# Editing a minibinder against an ArsR family regulator

The target is an ArsR family transcriptional regulator from Pseudonocardiaceae.

Target sequence: MEERRNITDPKALRALAHPLRWKLIEFVGREGTATATQCAQETGESVANCSYHLNLLAKYDYVEQAEGGQGREKPWRLVHQGQSISDVGMDKESELAAQAASGAFLDYALAQIKERSLTAHLEPDEWRLVLGISNNTDYMTPAEVQEIVDTVRTLLDKFGERRADPSLRPEGSRPVTMLLSSTVAPQQP

Starting binder: GKKFKAEIELNIPSESKDKSWDILAEELEDWRKFLEEYKKYMNKVSSEEFKKDAENIQRDAQFYRDVFERIRKKLNDDKPTLRIDLEFEEDN

This is the structural model for those sequences.
Amino acid sequence: MEERRNITDPKALRALAHPLRWKLIEFVGREGTATATQCAQETGESVANCSYHLNLLAKYDYVEQAEGGQGREKPWRLVHQGQSISDVGMDKESELAAQAASGAFLDYALAQIKERSLTAHLEPDEWRLVLGISNNTDYMTPAEVQEIVDTVRTLLDKFGERRADPSLRPEGSRPVTMLLSSTVAPQQP
Amino acid sequence: GKKFKAEIELNIPSESKDKSWDILAEELEDWRKFLEEYKKYMNKVSSEEFKKDAENIQRDAQFYRDVFERIRKKLNDDKPTLRIDLEFEEDN
């Protein structure tokens, strides 16, 4: 069981400043293991380009080659279950790299949400009834925001083991992506 | 056959040193190594795969140009330069 990685090295953070690398991390993590060919099929990118990005991710310990695989190529797997980026207390270089990594993640994640929202009407009703977008703006304290975040994290903790072990996935389960983003409106001086 | 040429030149004057440039230079060097390996086996892929490879490689070139520009703007320093020239050709 690999814990989440808290990334502070600016070179490692810059490695995440590419949206395709986030897409690869998500797919490899979702499947447990994946070959560069499987990644190319999922992403629509070339096998050569996926292999380049996977090797760069491996240089910074985001992925590693795994045993098993059949035929010509070994699959890849995540080294850690997740990645955490924070710019609190970092030097200037790490802060800029963390912002670039976060921007690349948002580019990837928002594009996925938009595409899936445009095709949501094609899903069965049982899925359409529980999926969607919810957006609120309310006056909160930092402690109140933290309480919401902690509650959501606790509810989601049980699903982590299903990524690494397909035998734990219930029949009819599908990969569900949930994004929780909180922002505060800028203060006027 | 298939032909692929790549020229990558990052010039950072000594007065412009910054860790951000060192990081970009290292990633560009990793990319250069990939492109040299790609040259060795591009003739083993189909014409369709070669076209997809070219599109993906050119997209990553633009990504590196964009990273260069972000660093240049952040540091407010217009002395560094980056040149990435790529040529893809296939004889029919």

All structures and binding changes described here are computed predictions, not measurements.

## Trial 1: Asp18Asn/Glu27Asp

The binder's loop residue Asp18 lies near the target's like-charged Glu93. Glu27, on binder helix 1, forms a salt bridge with target Arg21 and rests against Leu56. What happens when one acid is neutralized and the other shortened?

Result: The variant is a far poorer predicted binder and cannot be placed reliably on the target. Aspartate may be too short to reach Arg21.

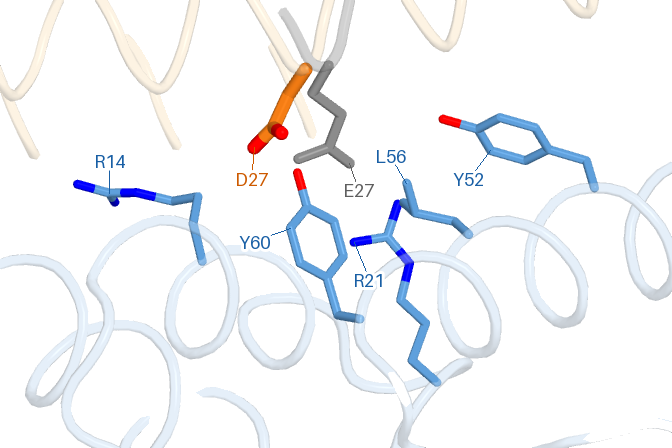
Glu27Asp, with the old side chain gray, the new one orange, and target Arg14, Arg21, Tyr52, Leu56 and Tyr60 blue. Here and below, any dashes link polar atoms that lie close in one sampled model; the description keeps to bonds found in a majority of the models.

## Trial 2: Asp18Ser/Ile71Leu

Ile71, on binder helix 2, has no lasting target contact. What if it becomes leucine while serine replaces Asp18 beside target Glu93?

Result: The pair is predicted to improve binding greatly, and this variant becomes the parent sequence, the base for further edits. Ser18 grazes Glu93, and Leu71 stays off the interface. Relieved charge repulsion is plausible, though neither edit is tested alone.

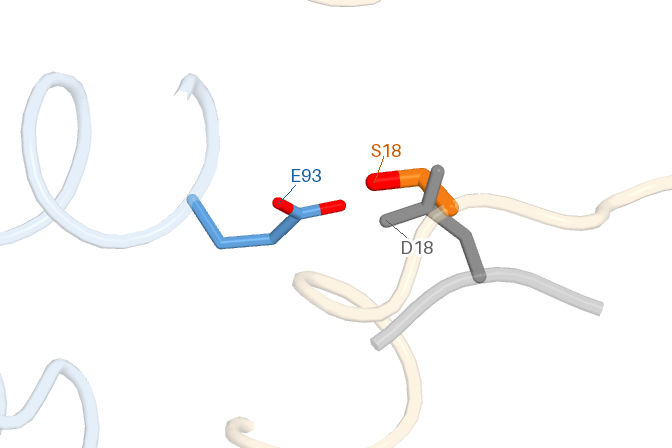
Asp18Ser beside target Glu93.

## Trial 3: Trp31Val/Phe34Trp

On helix 1, Trp31 leans on target Tyr52, and Phe34 on Ala48 and Tyr52. Can bulk move from one position to the other?

Result: A much weaker binder is expected. Trp34 keeps the old contacts, but Val31 hardly reaches Tyr52. Binder Glu27 trades target Arg21 and Leu56 for Arg14, and binder Phe63 leaves Ala17, suggesting a shifted interface.

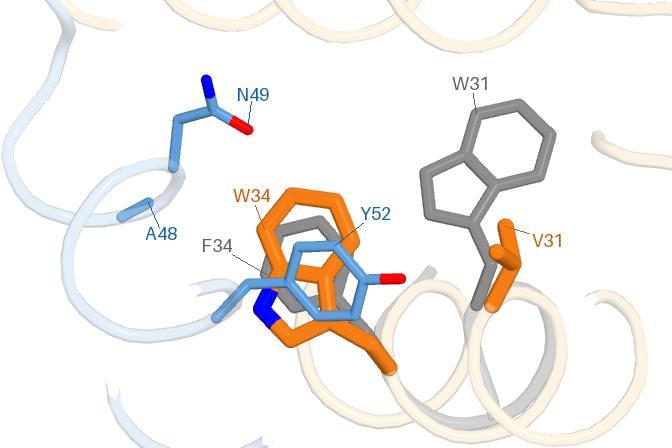
Trp31Val/Phe34Trp with target Ala48, Asn49 and Tyr52.

## Trial 4: Phe34Trp/Val67Ile

Phe34 covers target Ala48 and Tyr52, while Val67 on helix 2 brushes target Arg14. What does enlarging both do?

Result: It is predicted to impair binding. Trp34 retains its partners and Ile67 settles against Arg14, but binder Asn56 loses its hydrogen bond to target Glu45. The extra bulk may disturb the fit.

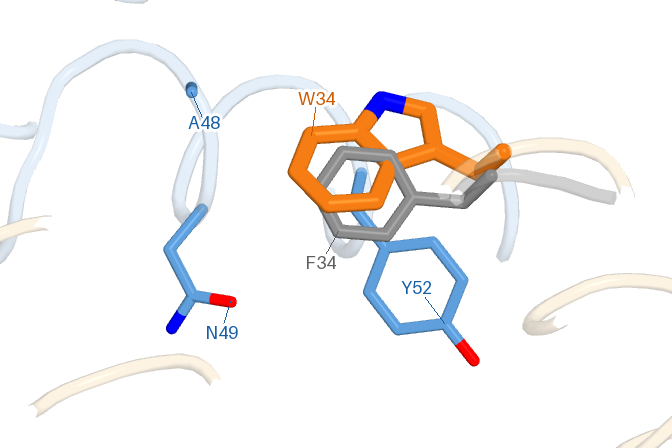
Phe34Trp with target Ala48, Asn49 and Tyr52.

## Trial 5: Asp30Leu/Glu49Lys

Asp30 on helix 1 touches target Leu56 and pairs with Lys59. Glu49 on helix 2 hydrogen-bonds to the target's Val47 backbone. How do leucine and lysine compare?

Result: The edits are predicted to be strongly deleterious, and the binder's placement becomes uncertain. The likely cost is that leucine cannot form a salt bridge, nor lysine accept a hydrogen bond.

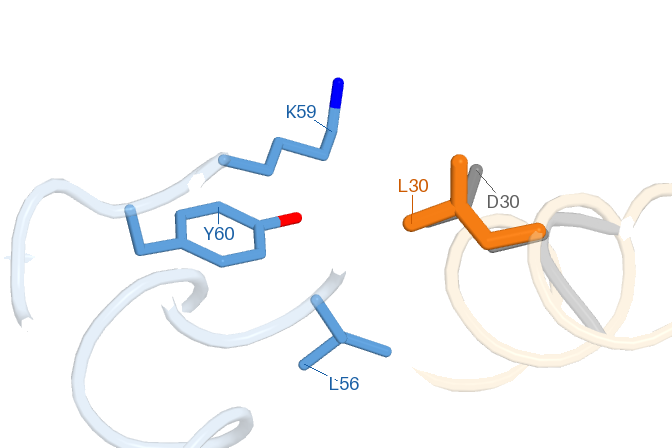
Asp30Leu with target Leu56, Lys59 and Tyr60.

## Trial 6: Tyr38Ile

Tyr38 on helix 1 lies against target Ala48. How does a smaller, branched side chain fare?

Result: This is a poorer predicted binder. Ile38 only skims Ala48, and binder Asp30 loses target Leu56. The ring's reach probably helps cover such a small residue.

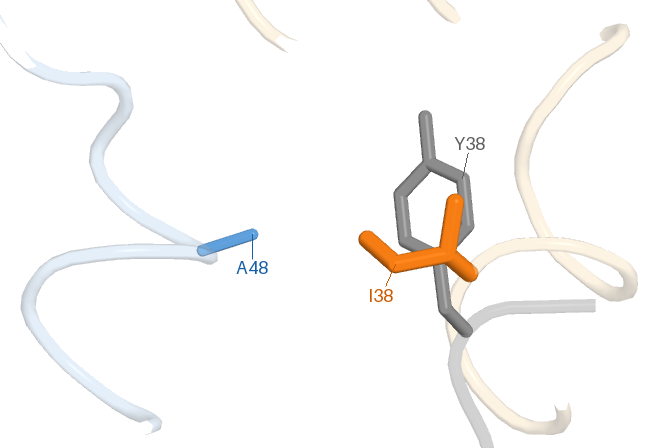
Tyr38Ile beside target Ala48.

## Trial 7: Lys52Glu/Tyr64Gln

On helix 2, Lys52 lies along target Glu45 and Ser46, and Tyr64 hydrogen-bonds to target Tyr52. What follows from reversing the charge and removing the ring?

Result: Binding is expected to be much weaker. Neither new residue holds a target contact, and binder Phe63 leaves Ala17. Glu45 may repel the new acid, and glutamine may fall short of Tyr52.

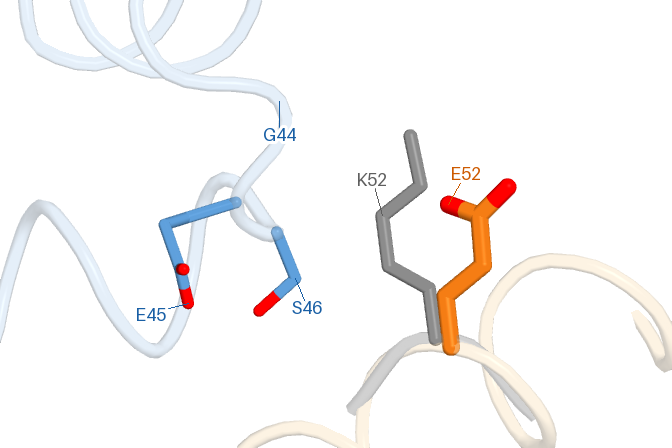
Lys52Glu with target Gly44, Glu45 and Ser46.

## Trial 8: Lys19Glu/Glu27Asp

Lys19 on helix 1 rests on target Glu93, while Glu27 meets target Arg21 and Leu56. What do a reversed charge and a shorter acid bring?

Result: They are predicted to impair binding severely. Glu19 still touches Glu93 but sits near target Asp91, and Asp27 merely grazes target Arg14, Tyr52 and Tyr60. Repulsion and the lost salt bridge probably outweigh new hydrogen bonds from binder Ser20 to Glu93.

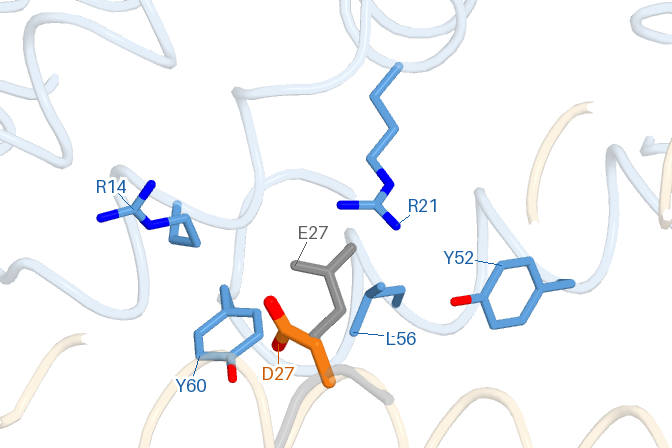
Glu27Asp with target Arg14, Arg21, Tyr52, Leu56 and Tyr60.

## Trial 9: Glu26Arg/Asn56Met

Glu26 on helix 1 pairs with target Lys11 and Lys59. Asn56 on helix 2 hydrogen-bonds to target Glu45 and Ser46 and touches Asn49. How do arginine and methionine suit these places?

Result: The variant is a far poorer predicted binder, with no dependable bound arrangement. Arginine likely repels the lysines, and methionine lacks asparagine's hydrogen-bonding amide.

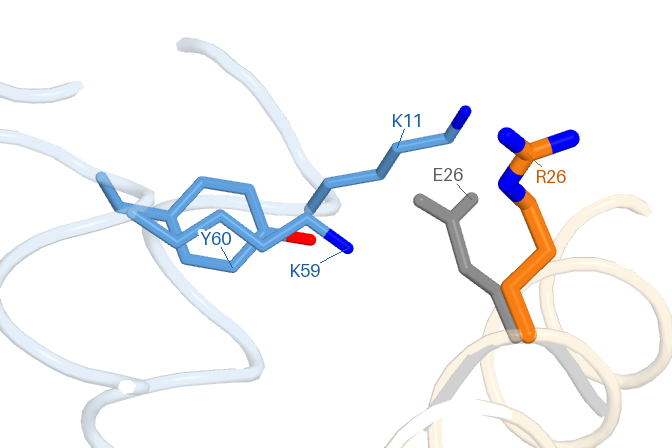
Glu26Arg, overlaid on the parent sequence's pose, with target Lys11, Lys59 and Tyr60.

## Trial 10: Asp30Ser/Asp60Ser

Asp30 meets target Leu56 and Lys59, and Asp60 on helix 2 hydrogen-bonds to target His18 and His53. Can serine do either job?

Result: The pair is predicted to be strongly deleterious, leaving the complex unresolved. Serine probably lacks the charge or reach needed at one or both sites.

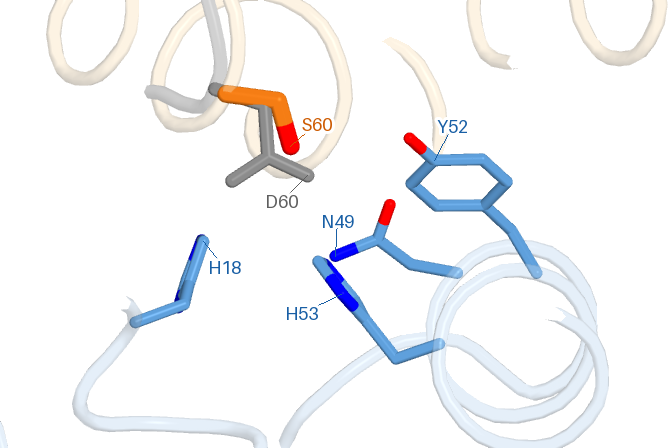
Asp60Ser, overlaid on the parent sequence's pose, with target His18, Asn49, Tyr52 and His53.

## Trial 11: Val67Thr

Val67 lightly touches target Arg14. What does swapping a methyl group for a hydroxyl do?

Result: The edit is predicted to be beneficial and joins the parent sequence. Thr67 still only brushes Arg14, while binder Leu75 gains contact with target Leu96. A polar group may suit the charged neighbor, but the contacts offer no clear explanation.

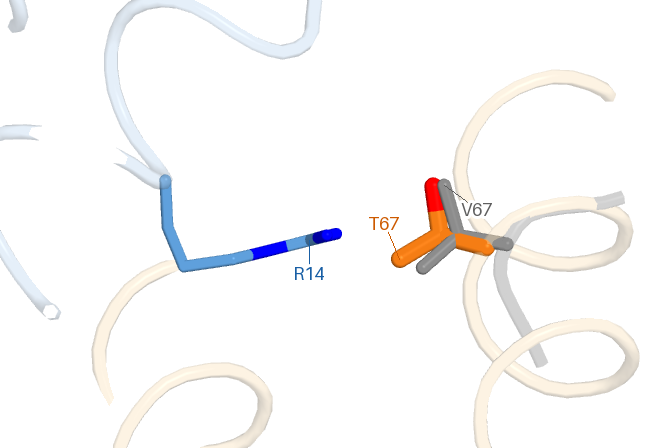
Val67Thr beside target Arg14.

## Trial 12: Asp30Glu/Asp53Asn

Asp30 sits against target Leu56 and bridges to Lys59, while Asp53 on helix 2 hydrogen-bonds to target Ser46. Do conservative replacements matter here?

Result: A weaker binder is expected. The salt bridge and hydrogen bond survive, but Glu30 loses the close packing and binder Tyr38 leaves target Ala48. The longer acid may fit less snugly.

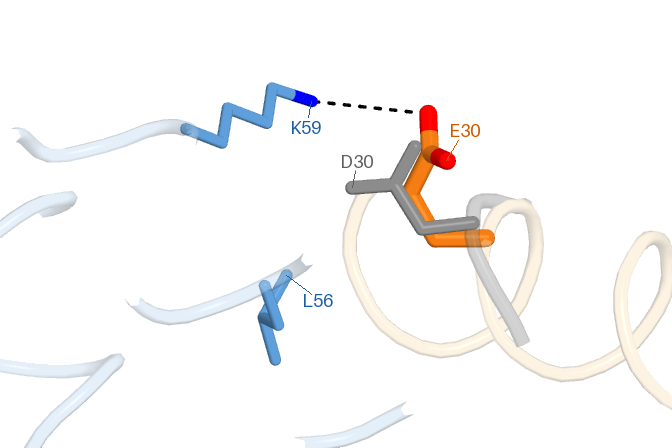
Asp30Glu with target Leu56 and Lys59.

## Trial 13: Glu27Leu/Phe63Asn

Glu27 engages target Arg21 and Leu56, and Phe63 on helix 2 covers target Ala17 and His18. What if the first turns nonpolar and the second polar?

Result: This is predicted to impair binding greatly, and no trustworthy placement emerges. Losing the salt bridge, the ring or both could be responsible.

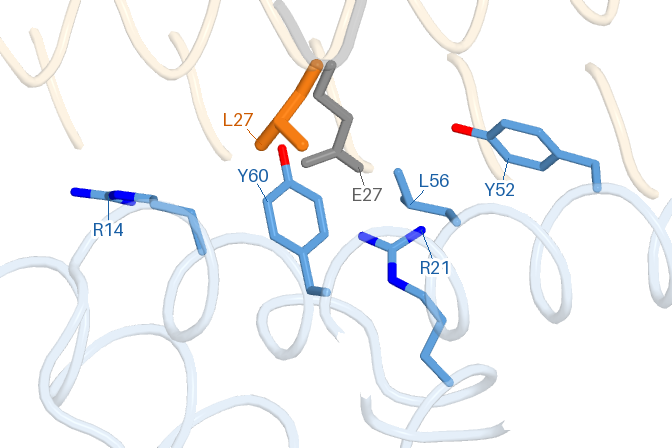
Glu27Leu with target Arg14, Arg21, Tyr52, Leu56 and Tyr60.

## Trial 14: Asp53Pro

Asp53 hydrogen-bonds to target Ser46. How does proline behave here?

Result: It makes a poorer predicted binder. Pro53 touches Ser46 without the hydrogen bond and may also strain helix 2.

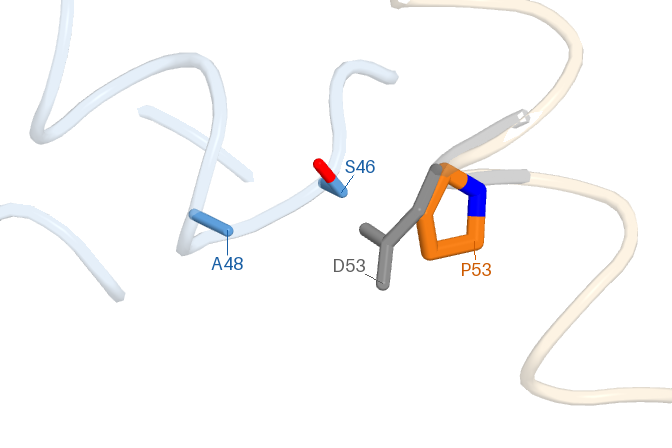
Asp53Pro with target Ser46 and Ala48.

## Trial 15: Glu27Asp/Asn56Asp

Glu27 reaches target Arg21 and Leu56, while Asn56 nestles among target Glu45, Ser46 and Asn49. What happens with aspartate at both?

Result: The edits are predicted to be deleterious. Asp27 just skims target Arg14, Tyr52 and Tyr60. Asp56 keeps its Ser46 hydrogen bonds but puts negative charge beside Glu45. The lost Arg21 pairing and the repulsion may both contribute.

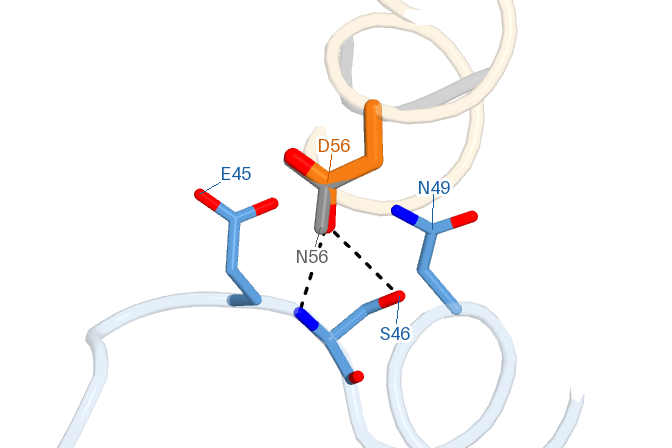
Asn56Asp with target Glu45, Ser46 and Asn49.

## Trial 16: Asp30Ile/Phe63Thr

Asp30 contacts target Leu56 and Lys59, and Phe63 lies over target Ala17 and His18. How do beta-branched replacements fare?

Result: The variant is expected to be a much weaker binder, its position uncertain. It gives up a charge and a ring, and beta branching may also destabilize the helices.

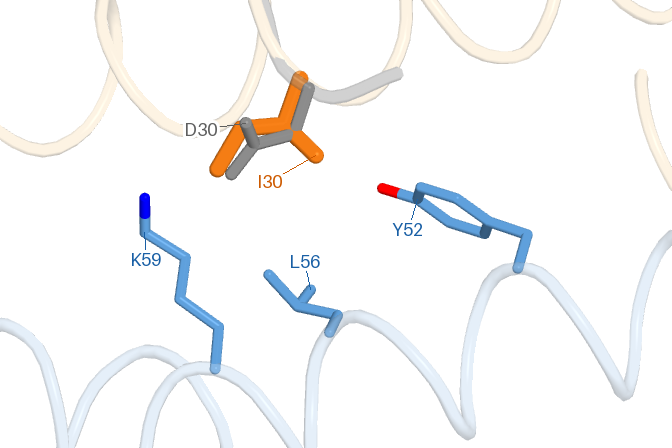
Asp30Ile with target Tyr52, Leu56 and Lys59.

## Trial 17: Ile23Val/Phe63Ala

Ile23 on helix 1 fits against target Pro10, Lys11 and Arg14, and Phe63 against target Ala17 and His18. What does trimming both do?

Result: It yields a far poorer predicted binder with no reliable docking. The smaller side chains probably leave nonpolar surface uncovered.

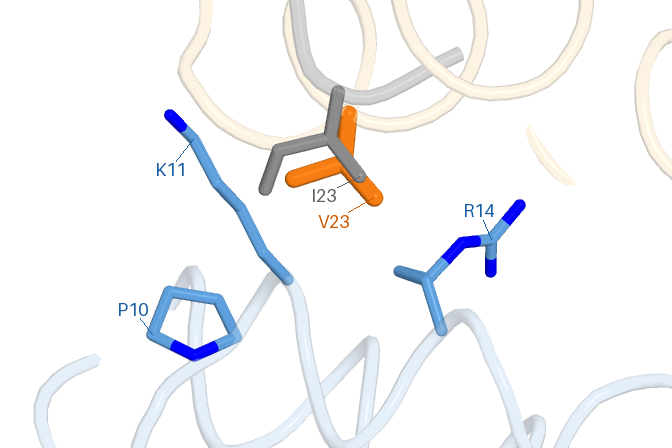
Ile23Val with target Pro10, Lys11 and Arg14.

## Trial 18: Glu26Asp/Arg70Glu

Glu26 bridges to target Lys11 and Lys59, while Arg70 on helix 2 has no persistent target contact. What comes of shortening the first and reversing the second's charge?

Result: The pair is predicted to improve binding and is kept. Asp26 retains Lys59, gives up Lys11 and hydrogen-bonds to target Tyr60, while binder Leu75 leaves Leu96. The new bond may help, as may extra negative charge near a basic target surface, but the edits' effects cannot be separated.

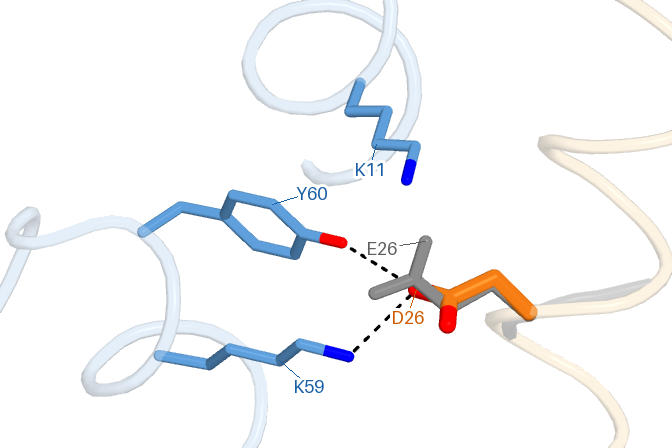
Glu26Asp with target Lys11, Lys59 and Tyr60.

## Asp18Ser/Glu26Asp/Val67Thr/Arg70Glu/Ile71Leu

The best design in the series carries these edits and is a far better predicted binder than the start.

Final binder: GKKFKAEIELNIPSESKSKSWDILADELEDWRKFLEEYKKYMNKVSSEEFKKDAENIQRDAQFYRDTFEELRKKLNDDKPTLRIDLEFEEDN

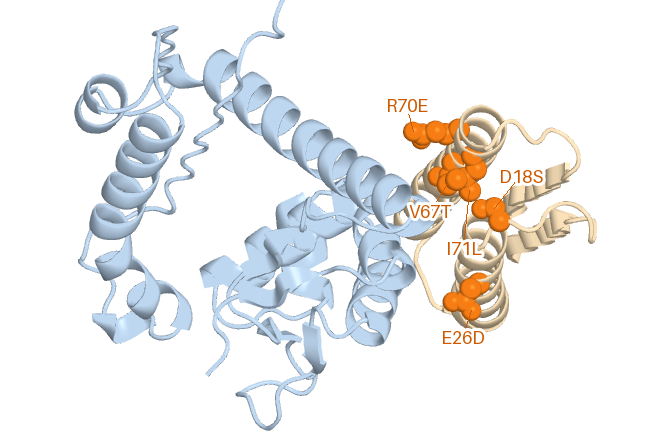
The final complex, with the target pale blue, the binder pale orange, and side chains differing from the start as orange spheres.

On binder helix 1, the predictions favor acids of particular lengths: Asp26 and Asp30 for target Lys59, and Glu27 for target Arg21. They also favor Ile23 against target Pro10, Lys11 and Arg14, and the aromatics Trp31, Phe34 and Tyr38 across target Ala48 and Tyr52.

On helix 2, they favor Lys52, Asp53 and Asn56 along the target's Glu45–Ser46 loop, Asp60 bonding to target His18 and His53, Phe63 over target Ala17 and His18, and Tyr64 bonding to target Tyr52. Small, neutral polar residues suit binder position 67 and loop position 18.

Most of these preferences are inferred from paired edits. Taken together, the predictions argue against placing acids near target Glu45, Asp91 or Glu93, facing target lysines with positive charge, shrinking the interface aromatics, or putting proline at binder position 53.